# Heavy-chain mutations in an antibody Fv modelled against a plasmid stabilization protein

The starting design was an antibody Fv modelled with its three heavy-chain CDRs against a plasmid stabilization protein from Methanomicrobiales. All structures and binding outcomes below were computed, and none was measured.

Target sequence: MTYSIGFSKAGDRDISKLPADVTIRIIKALEKILDDPFVHIQKMKGDHAPPQYKIRVGEYRVILILDKSDNTLLVDGAGHRSTIYKRYGKG

Starting Fv: VH: EVQLVESGAEVKKPGASVKVSCKASGYTFLTLDIHWVRQAPGQRLEWMGWILPVLDTTKYSQKFQDRVTITRDTSASTAYMELSSLRSEDTAIYYCARPLRPRIRLSGGPGRSTLAYWGQGTLVTVSS VL: QSALTQPASVSGSPGQSITISCTGTSSDVGNLKYVSWFQQHPGKAPKLMLYDFSKRASGVSSRFSGSKSGNTASLTISGLQAEDEADYYCSSDTRNDEVVFGGGTKLTVL

Backbone model:
């Protein structure tokens, strides 16, 4: 299965603010799940449309949207665990 | 405003090497591949290779794989193409180029050839 | 031999429509995927006109359209104008994560 990693406008902005070493770790983690997406992702609570998932990369979290029709794993957000959920938990 | 700015023209002798730089701005350098494409006078476009900066992953055209090395400096948002053992037929304009957003391919992904942004080109002349 | 075959030249008169073909001819390209079209005027870098066979890049006139049939992609320019005179290249991804360009087509506007 050929998959790609995409970035929403918000996701791209988040990634651009991270230290380079953190960005590298996140991208390597995402590359690993392209072969088996559900090994490392966790569906977020709530009835989001489309569904939202997350992965953990050290103290950082990456918010994902999985689009199987476009073969894309879309990064919608990325940030430190202490701050990233403010955007997603308030609704 | 995505910009790719290349280094200046070069004149080289046969057997030498050349290294062309491509400084990127206006987007997230780490996560998008940068391609190198050359064009000899009056000739077709020839794809040489790409680099994905975040993983330092490269892919080279079979024609150039023995002579080309593509690298990057992430702190400078700059990619480089080095071509060794130059011959007169390597006289060409060397372009860097970047795919269209918003999809970024890490490996095995489609859509790399949608090259929306191009540098201004660097003329490399190889003569005795 | 290019893995993508284009005619060497095509010509047309102002106001006419012309079509440039791009055919996959090697196992490396297999079925065509993600074909893009580029316009290049003398002395200039290539400009992306179409991507994904038929999607227009930003600012590109609706006179430019694209299609795919089998292993052949086509670029059609309607209402031909003098400034359309240029070289046109198709590109595609290969199954090995490489990029290939067609040999180019010189469009002459009479």
């Amino acid at each position: 299965m050929t998959y790609s990693i995409g970035f929403s406008k918000a996701g791209d902005r988040d990634i651009s603010k991270l230290p380079a070493d953190v960005t590298i770790r996140i991208i390597k983690a995402l590359e690993k799940i392209l072969d088996d997406p559900f090994v490392h992702i966790q569906k977020m609570k709530g009835d989001h449309a489309p569904p939202q998932y997350k992965i953990r990369v050290g103290e950082y979290r990456v918010i994902l949207i999985l689009d199987k029709s476009d073969n894309t794993l879309l990064v919608d957000g990325a940030g430190h665990r202490s701050t990233i959920y403010k955007r997603y938990g308030k609704g | 405003e995505v910009q790719l700015v290349e280094s200046g023209a070069e004149v080289k002798k046969p057997g030498a090497s050349v290294k062309v730089s491509c400084k990127a701005s206006g987007y997230t350098f780490l996560t998008l591949d940068i391609h190198w494409v050359r064009q000899a006078p009056g000739q077709r476009l020839e794809w040489m290779g790409w680099i994905l900066p975040v993983l330092d992953t490269t892919k080279y055209s079979q024609k150039f794989q023995d002579r080309v090395t593509i690298t990057r400096d992430t702190s400078a948002s700059t990619a480089y193409m080095e071509l060794s053992s130059l011959r007169s037929e390597d006289t060409a304009i060397y372009y860097c180029a970047r795919p269209l957003r918003p999809r970024i391919r890490l490996s095995g992904g489609p859509g790399r050839s949608t090259l929306a942004y191009w540098g201004q080109g660097t003329l490399v002349t190889v003569s005795s | 031999q290019s893995a993508l075959t284009q005619p060497a030249s095509v010509s047309g008169s102002p106001g006419q429509s012309i079509t440039i073909s791009c055919t996959g001819t090697s196992s490396d390209v297999g079925n065509l995927k993600y074909v893009s079209w580029f316009q290049q005027h003398p002395g200039k870098a290539p400009k992306l006109m179409l991507y994904d066979f038929s999607k227009r890049a930003s600012g590109v006139s609706s006179r430019f359209s694209g299609s795919k049939s089998g292993n052949t992609a086509s670029l059609t320019i309607s209402g031909l104008q003098a400034e359309d005179e240029a070289d046109y290249y198709c590109s595609s991804d290969t199954r090995n994560d490489e990029v290939v360009f067609g040999g180019g087509t010189k469009l002459t506007v009479l």

Residues are numbered sequentially along each chain, without an antibody numbering scheme. H: and L: mark the heavy and light chains, and unprefixed residues belong to the target.

CDR-H1 and CDR-H2 covered a helical face. H:Thr28 hydrogen-bonded to Asp12, H:Leu30 lay against Ala20 and Thr23, and H:Thr31 met Phe7 and Ile27. H:Val54 and H:Leu55 together spanned Thr23, Ile24, Ile27, Lys28 and Glu31.

CDR-H3 ran beside the target's N-terminal strand, where H:Ile104 made a main-chain hydrogen bond with Ile5 and touched Phe7. H:Arg101 and H:Arg103 formed salt bridges with Asp12 and Asp70 respectively, while H:Arg105 contacted Ser4 and H:Leu106 contacted Glu31.

## Trial 1: H:T31I, H:R103H and H:L106P

With H:T31I, H:R103H and H:L106P, computed binding went up, and the variant became the running best. H:Ile31 kept Phe7 and exchanged Ile27 for Ile15. H:His103 traded the Asp70 salt bridge for a hydrogen bond to Ser4, and H:Pro106 met Leu34 instead of Glu31. Positions 31 and 106 now paired nonpolar side chains with nonpolar partners, a plausible benefit, although no mutation was isolated.

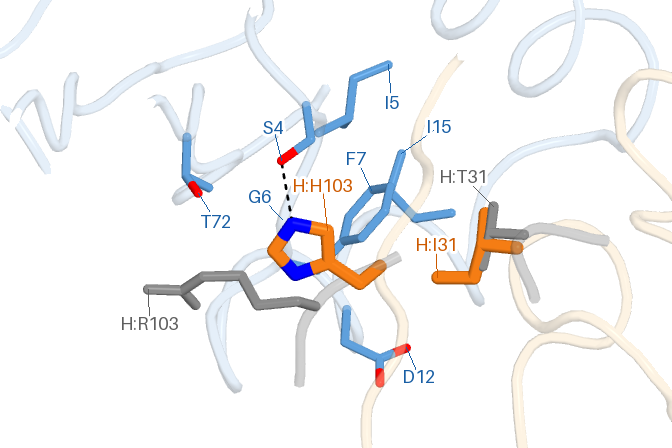
H:R103H and H:T31I near Ser4, Phe7 and Ile15, with old side chains gray, new ones orange and target residues blue. In every panel, a dashed line is a polar contact in that particular model; the discussion ignores those that don't recur across predictions.

## Trial 2: H:L55D and H:R105Y

Combining H:L55D with H:R105Y sent computed binding far down, and no reliable pose emerged. H:Leu55 had covered Ile27, Lys28 and Glu31, so aspartate may have removed hydrophobic contact and repelled Glu31. Replacing the arginine beside Ser4 could also have contributed.

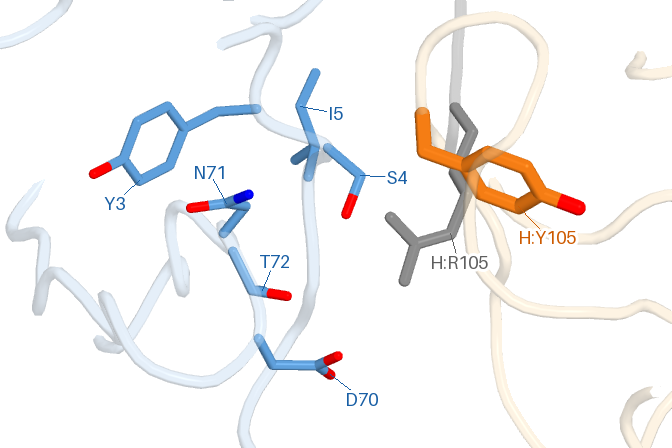
H:R105Y near Ser4, Asp70 and Thr72, with the variant laid onto the earlier pose.

## Trial 3: H:L55W and H:R105Y

Computed binding went down sharply with H:L55W and H:R105Y, and the placement of the Fv was again uncertain. Tryptophan is hydrophobic but may have been too large for the leucine's site on the helix. Alternatively, the shared H:R105Y could explain both this drop and the previous one.

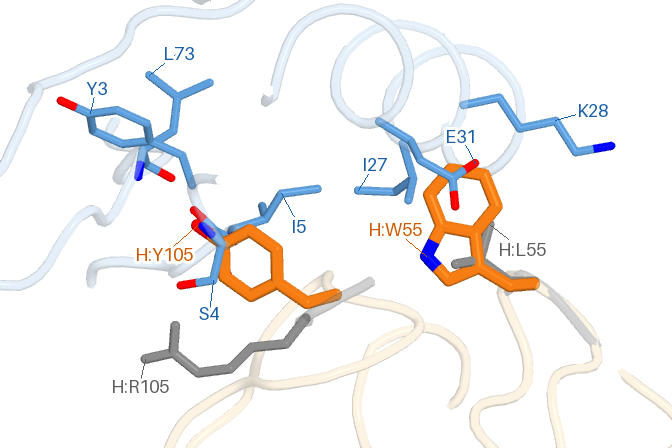
H:R105Y and H:L55W near Ser4, Ile27, Lys28 and Glu31, overlaid on the earlier pose.

## Trial 4: H:L30Y, H:V54S and H:I104L

Together, H:L30Y, H:V54S and H:I104L drove computed binding far down, leaving no dependable pose. The original residues had covered Ala20 and Thr23 (H:Leu30), Ile24 and Ile27 (H:Val54), and Ile5, Phe7 and Ile27 (H:Ile104). Added bulk, added polarity or altered branching could each have disturbed this largely hydrophobic fit.

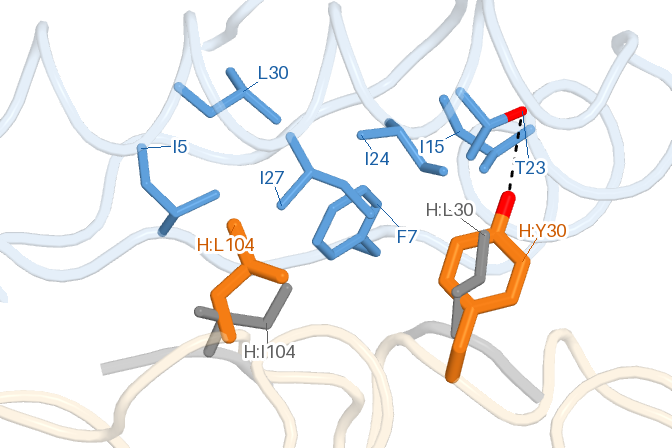
H:I104L and H:L30Y near Ile5, Phe7, Thr23 and Ile27.

## Trial 5: H:T28Y

H:T28Y alone brought computed binding down steeply. Threonine had bonded to Asp12 and touched Ser16, whereas tyrosine lay across Ile15, Ser16 and Thr23 and bonded to Thr23. The pose shifted, and H:Leu30 lost Thr23. The ring apparently made its contacts at the expense of the existing fit.

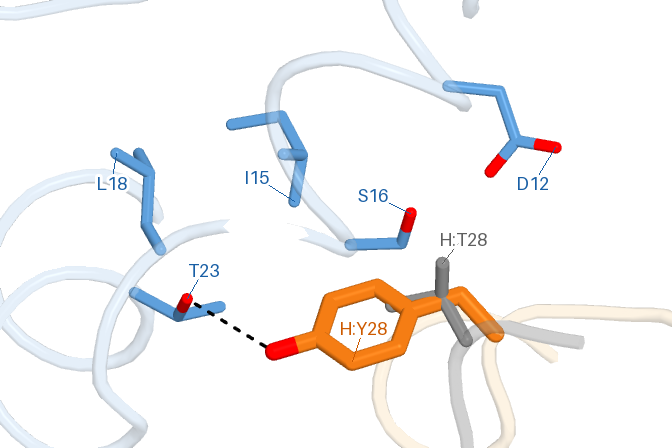
H:T28Y beside Asp12, Ile15, Ser16 and Thr23.

## Trial 6: H:L30I and H:R105Q

With H:L30I and H:R105Q, computed binding went far down. The complex was too uncertain for new contacts to be assigned. Isoleucine branches closer to the backbone than leucine and may have fitted Ala20 and Thr23 less well, while glutamine removed a positive charge beside Ser4.

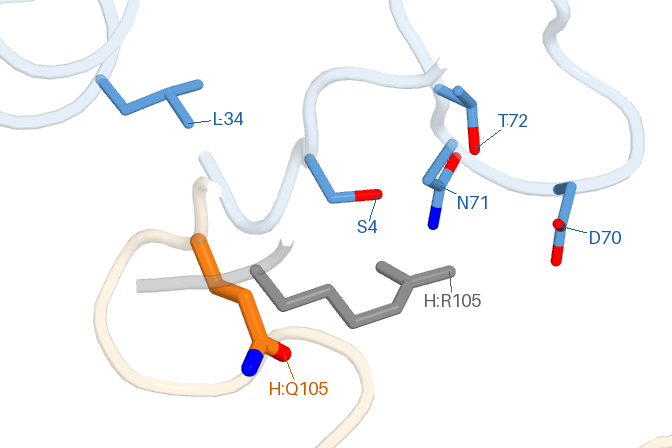
H:R105Q near Ser4, Leu34 and Asp70.

## Trial 7: H:T28S and H:R105Y

The pair H:T28S and H:R105Y also took computed binding down sharply, without a trustworthy pose. Serine retained a hydroxyl that could in principle bond to Asp12. Suspicion therefore fell on H:R105Y, now common to three large drops, though it was never tested alone.

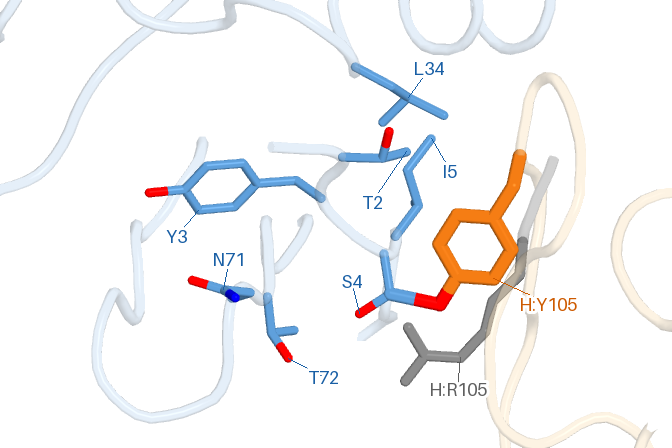
H:R105Y near Tyr3, Ser4 and Leu34.

## Trial 8: H:T114V

Computed binding went up with H:T114V, which was carried forward. Neither residue at this CDR-H3 position made steady target contact. Elsewhere, H:Pro106 gained Tyr3 and H:Arg105 loosened from Ser4. Replacing a hydroxyl with a methyl may have adjusted the loop, but the contacts did not establish a cause.

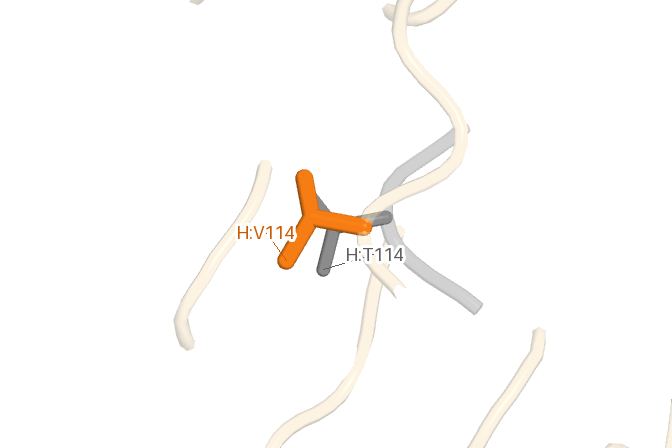
H:T114V, with no target residue close enough to be drawn.

## Trial 9: H:T28Y, H:P102R and H:R105K

When H:T28Y, H:P102R and H:R105K were combined, computed binding went far down. H:Tyr28 again gave up Asp12 for Ile15 and Thr23. H:Arg102 kept the proline's contact with Phe7, and H:Lys105 only grazed Ser4 and Leu34, as arginine had. Given trial 5, the tyrosine was the likeliest cause.

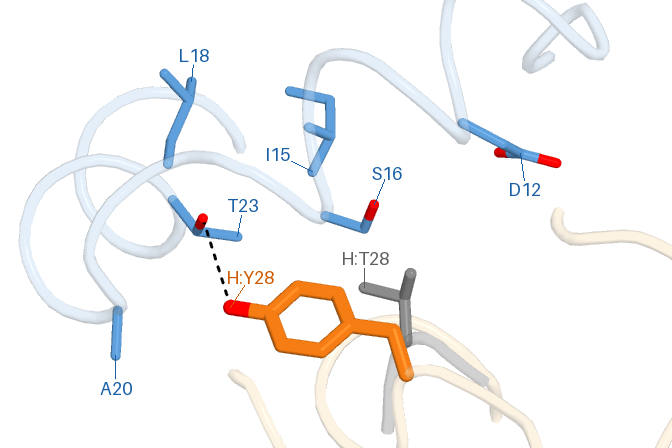
H:T28Y near Asp12, Ile15, Ser16 and Thr23.

## Trial 10: H:L30T and H:P102G

H:L30T with H:P102G moved computed binding down. The shorter H:Thr30 lost Ala20 and only brushed Thr23. In a shifted pose, H:Gly102 left Phe7 and took over the main-chain bond to Ile5 from H:Ile104, which also lost Phe7. Glycine's flexibility may have let the loop slip along the strand, and new polar contacts with Asp12 and Asp70 did not make up the difference.

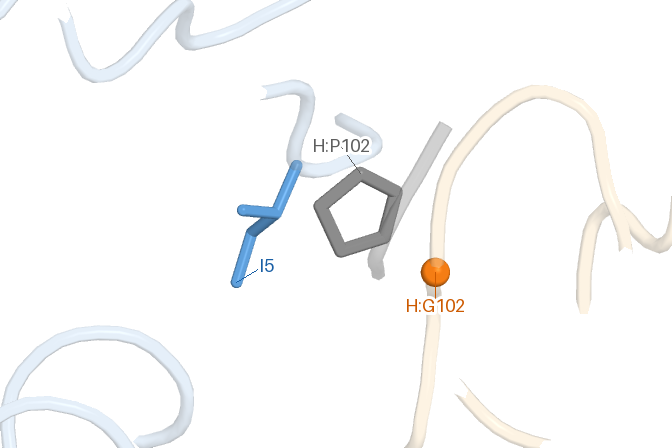
H:P102G beside Ile5, with the old binder laid onto the new pose.

## Trial 11: H:S107N and H:P110V

After H:S107N and H:P110V, computed binding went up, and both joined the running best. H:Ser107 had scarcely reached Glu31, whereas H:Asn107 bonded to it through the backbone. Position 110 had no steady contact before or after, and H:Pro106 lost Tyr3. The pair may have favored a loop shape that presented its backbone to Glu31.

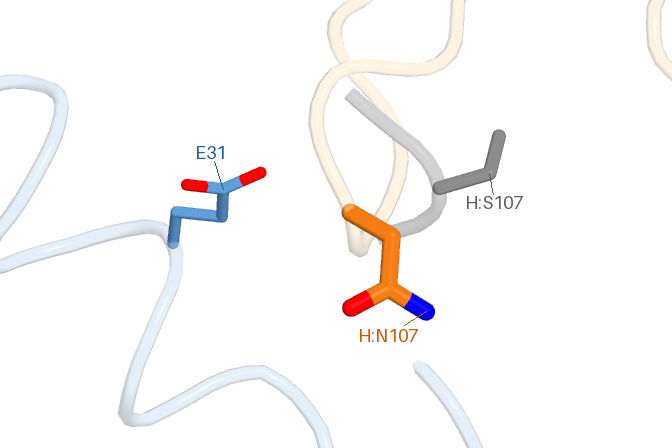
H:S107N beside Glu31.

## Trial 12: H:T28Q, H:H103L and H:G108R

Computed binding went down heavily with H:T28Q, H:H103L and H:G108R. H:Gln28 kept Ser16 but lost the Asp12 bond, and H:Leu103, like histidine, only skimmed the strand. The backbone bonds from positions 107 and 108 to Glu31 both disappeared, possibly because arginine could not adopt the glycine's conformation.

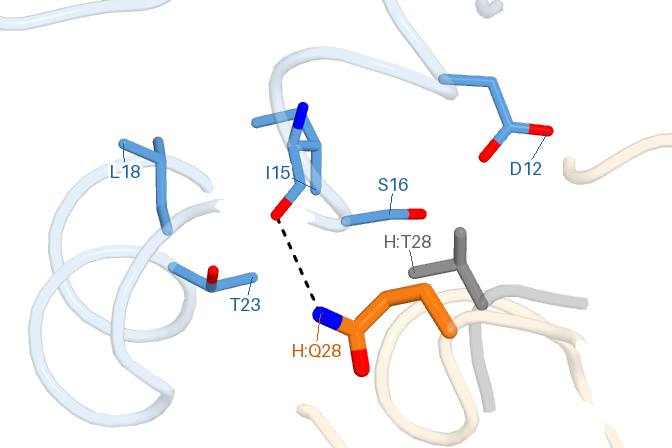
H:T28Q near Asp12, Ile15 and Ser16.

## Trial 13: H:I31E and H:P106Y

Introducing H:I31E and H:P106Y sent computed binding far down and left the pose unresolved. Glutamate put a charge where isoleucine had met Phe7, while tyrosine replaced a compact, rigid residue against Thr2 and Leu34. Either could have disrupted the interface.

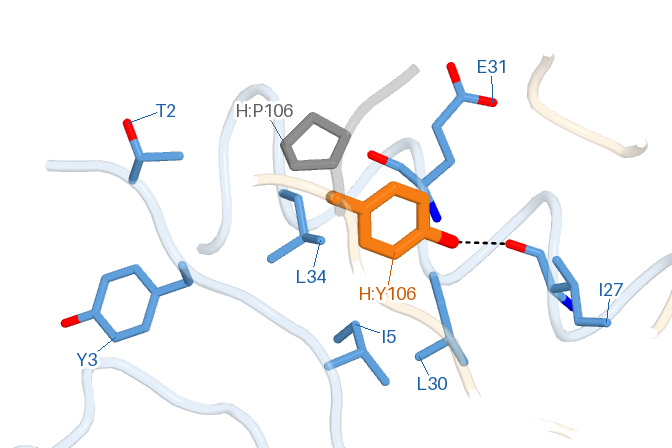
H:P106Y near Thr2, Glu31 and Leu34.

## Trial 14: H:N107S

On reversion by H:N107S, computed binding went down sharply. The backbone at 107 bonded to Asp35 instead of Glu31, H:Gly108 also lost Glu31, and H:Leu30 left Ala20 and Thr23. New contacts with Asp70 and Glu31 did not compensate. Asparagine thus mattered in this background, probably by shaping the loop.

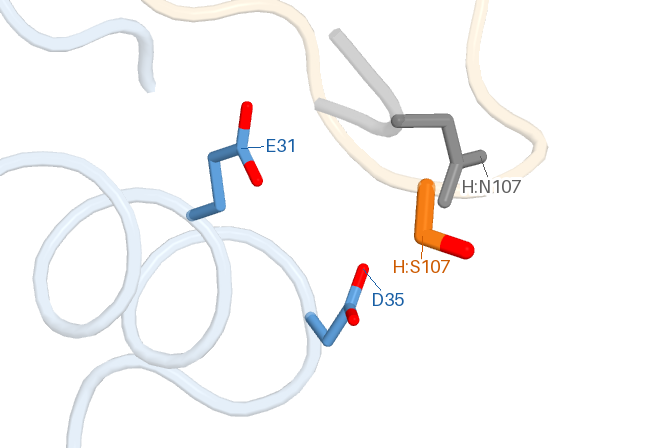
H:N107S near Glu31 and Asp35.

## Trial 15: H:L32Y and H:P102A

H:L32Y and H:P102A took computed binding up, and both were kept. H:Leu32 had lacked a steady contact, whereas H:Tyr32 lay against Asp12 and hydrogen-bonded to it. H:Ala102 preserved the Phe7 contact, and H:Thr28 gained Ile15. A tyrosine hydroxyl suits a carboxylate, but the two mutations' contributions were not separated.

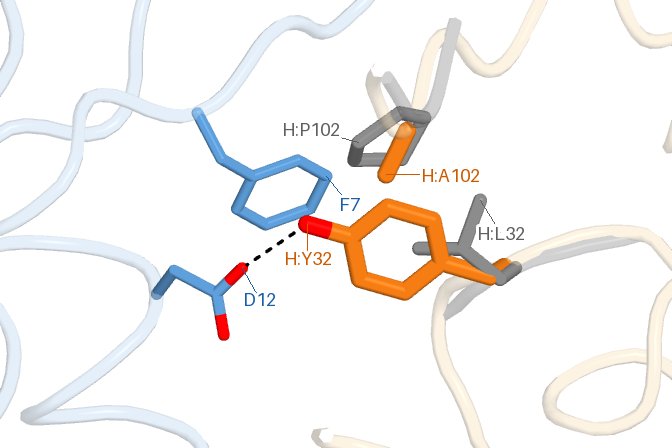
H:P102A and H:L32Y beside Phe7 and Asp12.

## Trial 16: H:T28G and H:Y32G

Computed binding held about level with H:T28G and H:Y32G, and the running best stood. Both hydrogen bonds to Asp12 vanished, but H:Arg98 formed a salt bridge with it and H:Ile31 gained Ile15 and Ile27. These replacements may have offset the loss, suggesting that neither hydroxyl was indispensable.

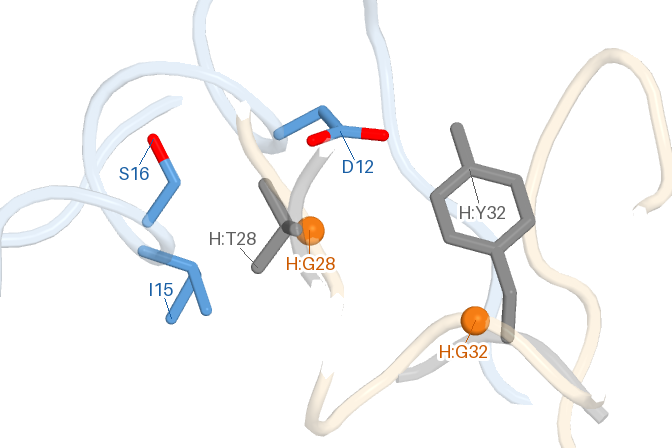
H:T28G and H:Y32G near Asp12, Ile15 and Ser16.

## Trial 17: H:D33A and H:V54A

H:D33A and H:V54A left computed binding essentially unchanged and were not kept. Position 33 had no steady contact in either form. H:Ala54 retained Ile27 but lost Thr23 and Ile24. H:Leu30 picked up Ile24 and H:Ile31 reached Ile27, so neighbors appeared to make up for the smaller side chain.

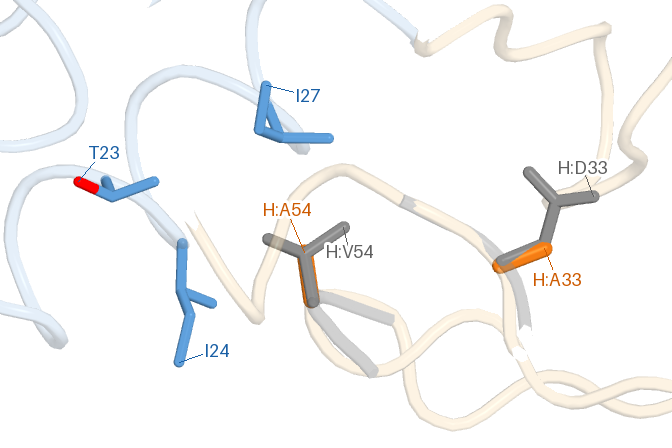
H:V54A and H:D33A with Thr23, Ile24 and Ile27.

## Trial 18: H:L30Y

With H:L30Y alone, computed binding went far down. Tyrosine kept Ala20 and Thr23 and added a hydrogen bond to Thr23, while H:His103 exchanged packing against Ser4 for a hydrogen bond. However, H:Thr28 lost Ile15 and H:Val54 lost Thr23, suggesting that the ring pushed neighboring residues off the helical face.

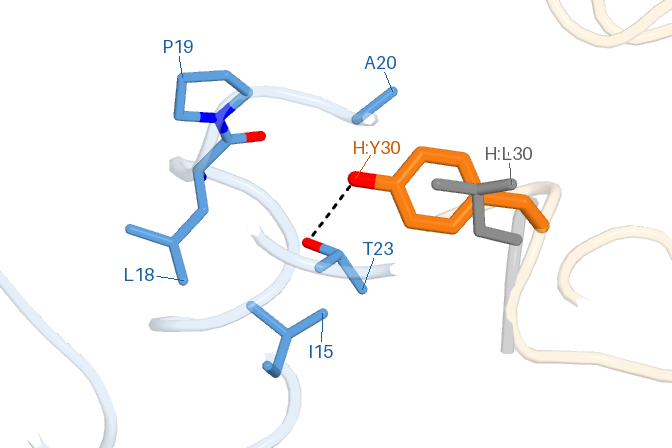
H:L30Y near Ile15, Ala20 and Thr23.

## The best design

The best design came from trial 15 and carried H:T31I, H:L32Y, H:P102A, H:R103H, H:L106P, H:S107N, H:P110V and H:T114V. Its computed binding was far above that of the start, and its interface was predicted with confidence.

Final Fv: VH: EVQLVESGAEVKKPGASVKVSCKASGYTFLIYDIHWVRQAPGQRLEWMGWILPVLDTTKYSQKFQDRVTITRDTSASTAYMELSSLRSEDTAIYYCARPLRAHIRPNGGVGRSVLAYWGQGTLVTVSS VL: QSALTQPASVSGSPGQSITISCTGTSSDVGNLKYVSWFQQHPGKAPKLMLYDFSKRASGVSSRFSGSKSGNTASLTISGLQAEDEADYYCSSDTRNDEVVFGGGTKLTVL

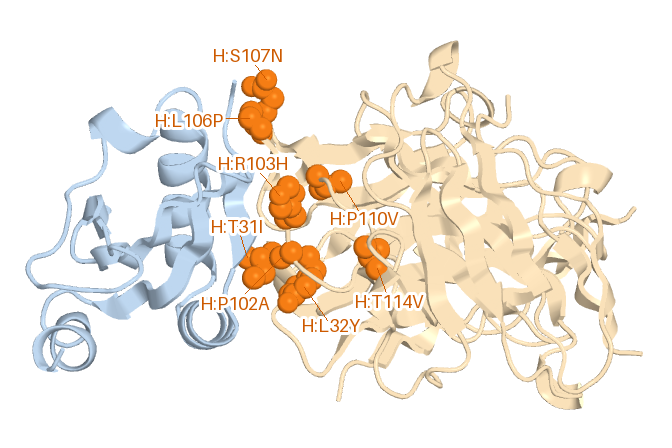
The final complex, with the target pale blue, the binder pale orange and side chains that differ from the start as orange spheres.

## What the predictions favored

On the helical face, the predictions favored aliphatic side chains of moderate size: H:Leu30 against Ala20 and Thr23, and H:Val54 and H:Leu55 around Ile27. Phe7 was covered by H:Ile31, H:Ala102 and H:Ile104. Asp12 took hydrogen bonds from H:Thr28 and H:Tyr32, although an arginine appeared able to substitute.

In CDR-H3, the favored arrangement relied on backbone bonds, from H:Ile104 to Ile5 and from H:Asn107 and H:Gly108 to Glu31. H:His103 met Ser4, the compact H:Pro106 sat against Thr2 and Leu34, and H:Arg112 paired with Asp70. Valine was preferred to threonine at H:114 despite making no steady contact.

The clearest things to avoid were tyrosine at H:28 or H:30, even with its new hydrogen bond, and serine at H:107 in the later loop. Glutamate at H:31, glycine at H:102 and replacements of H:Leu55, H:Arg105 or H:Gly108 also accompanied lower computed binding, but only alongside other mutations.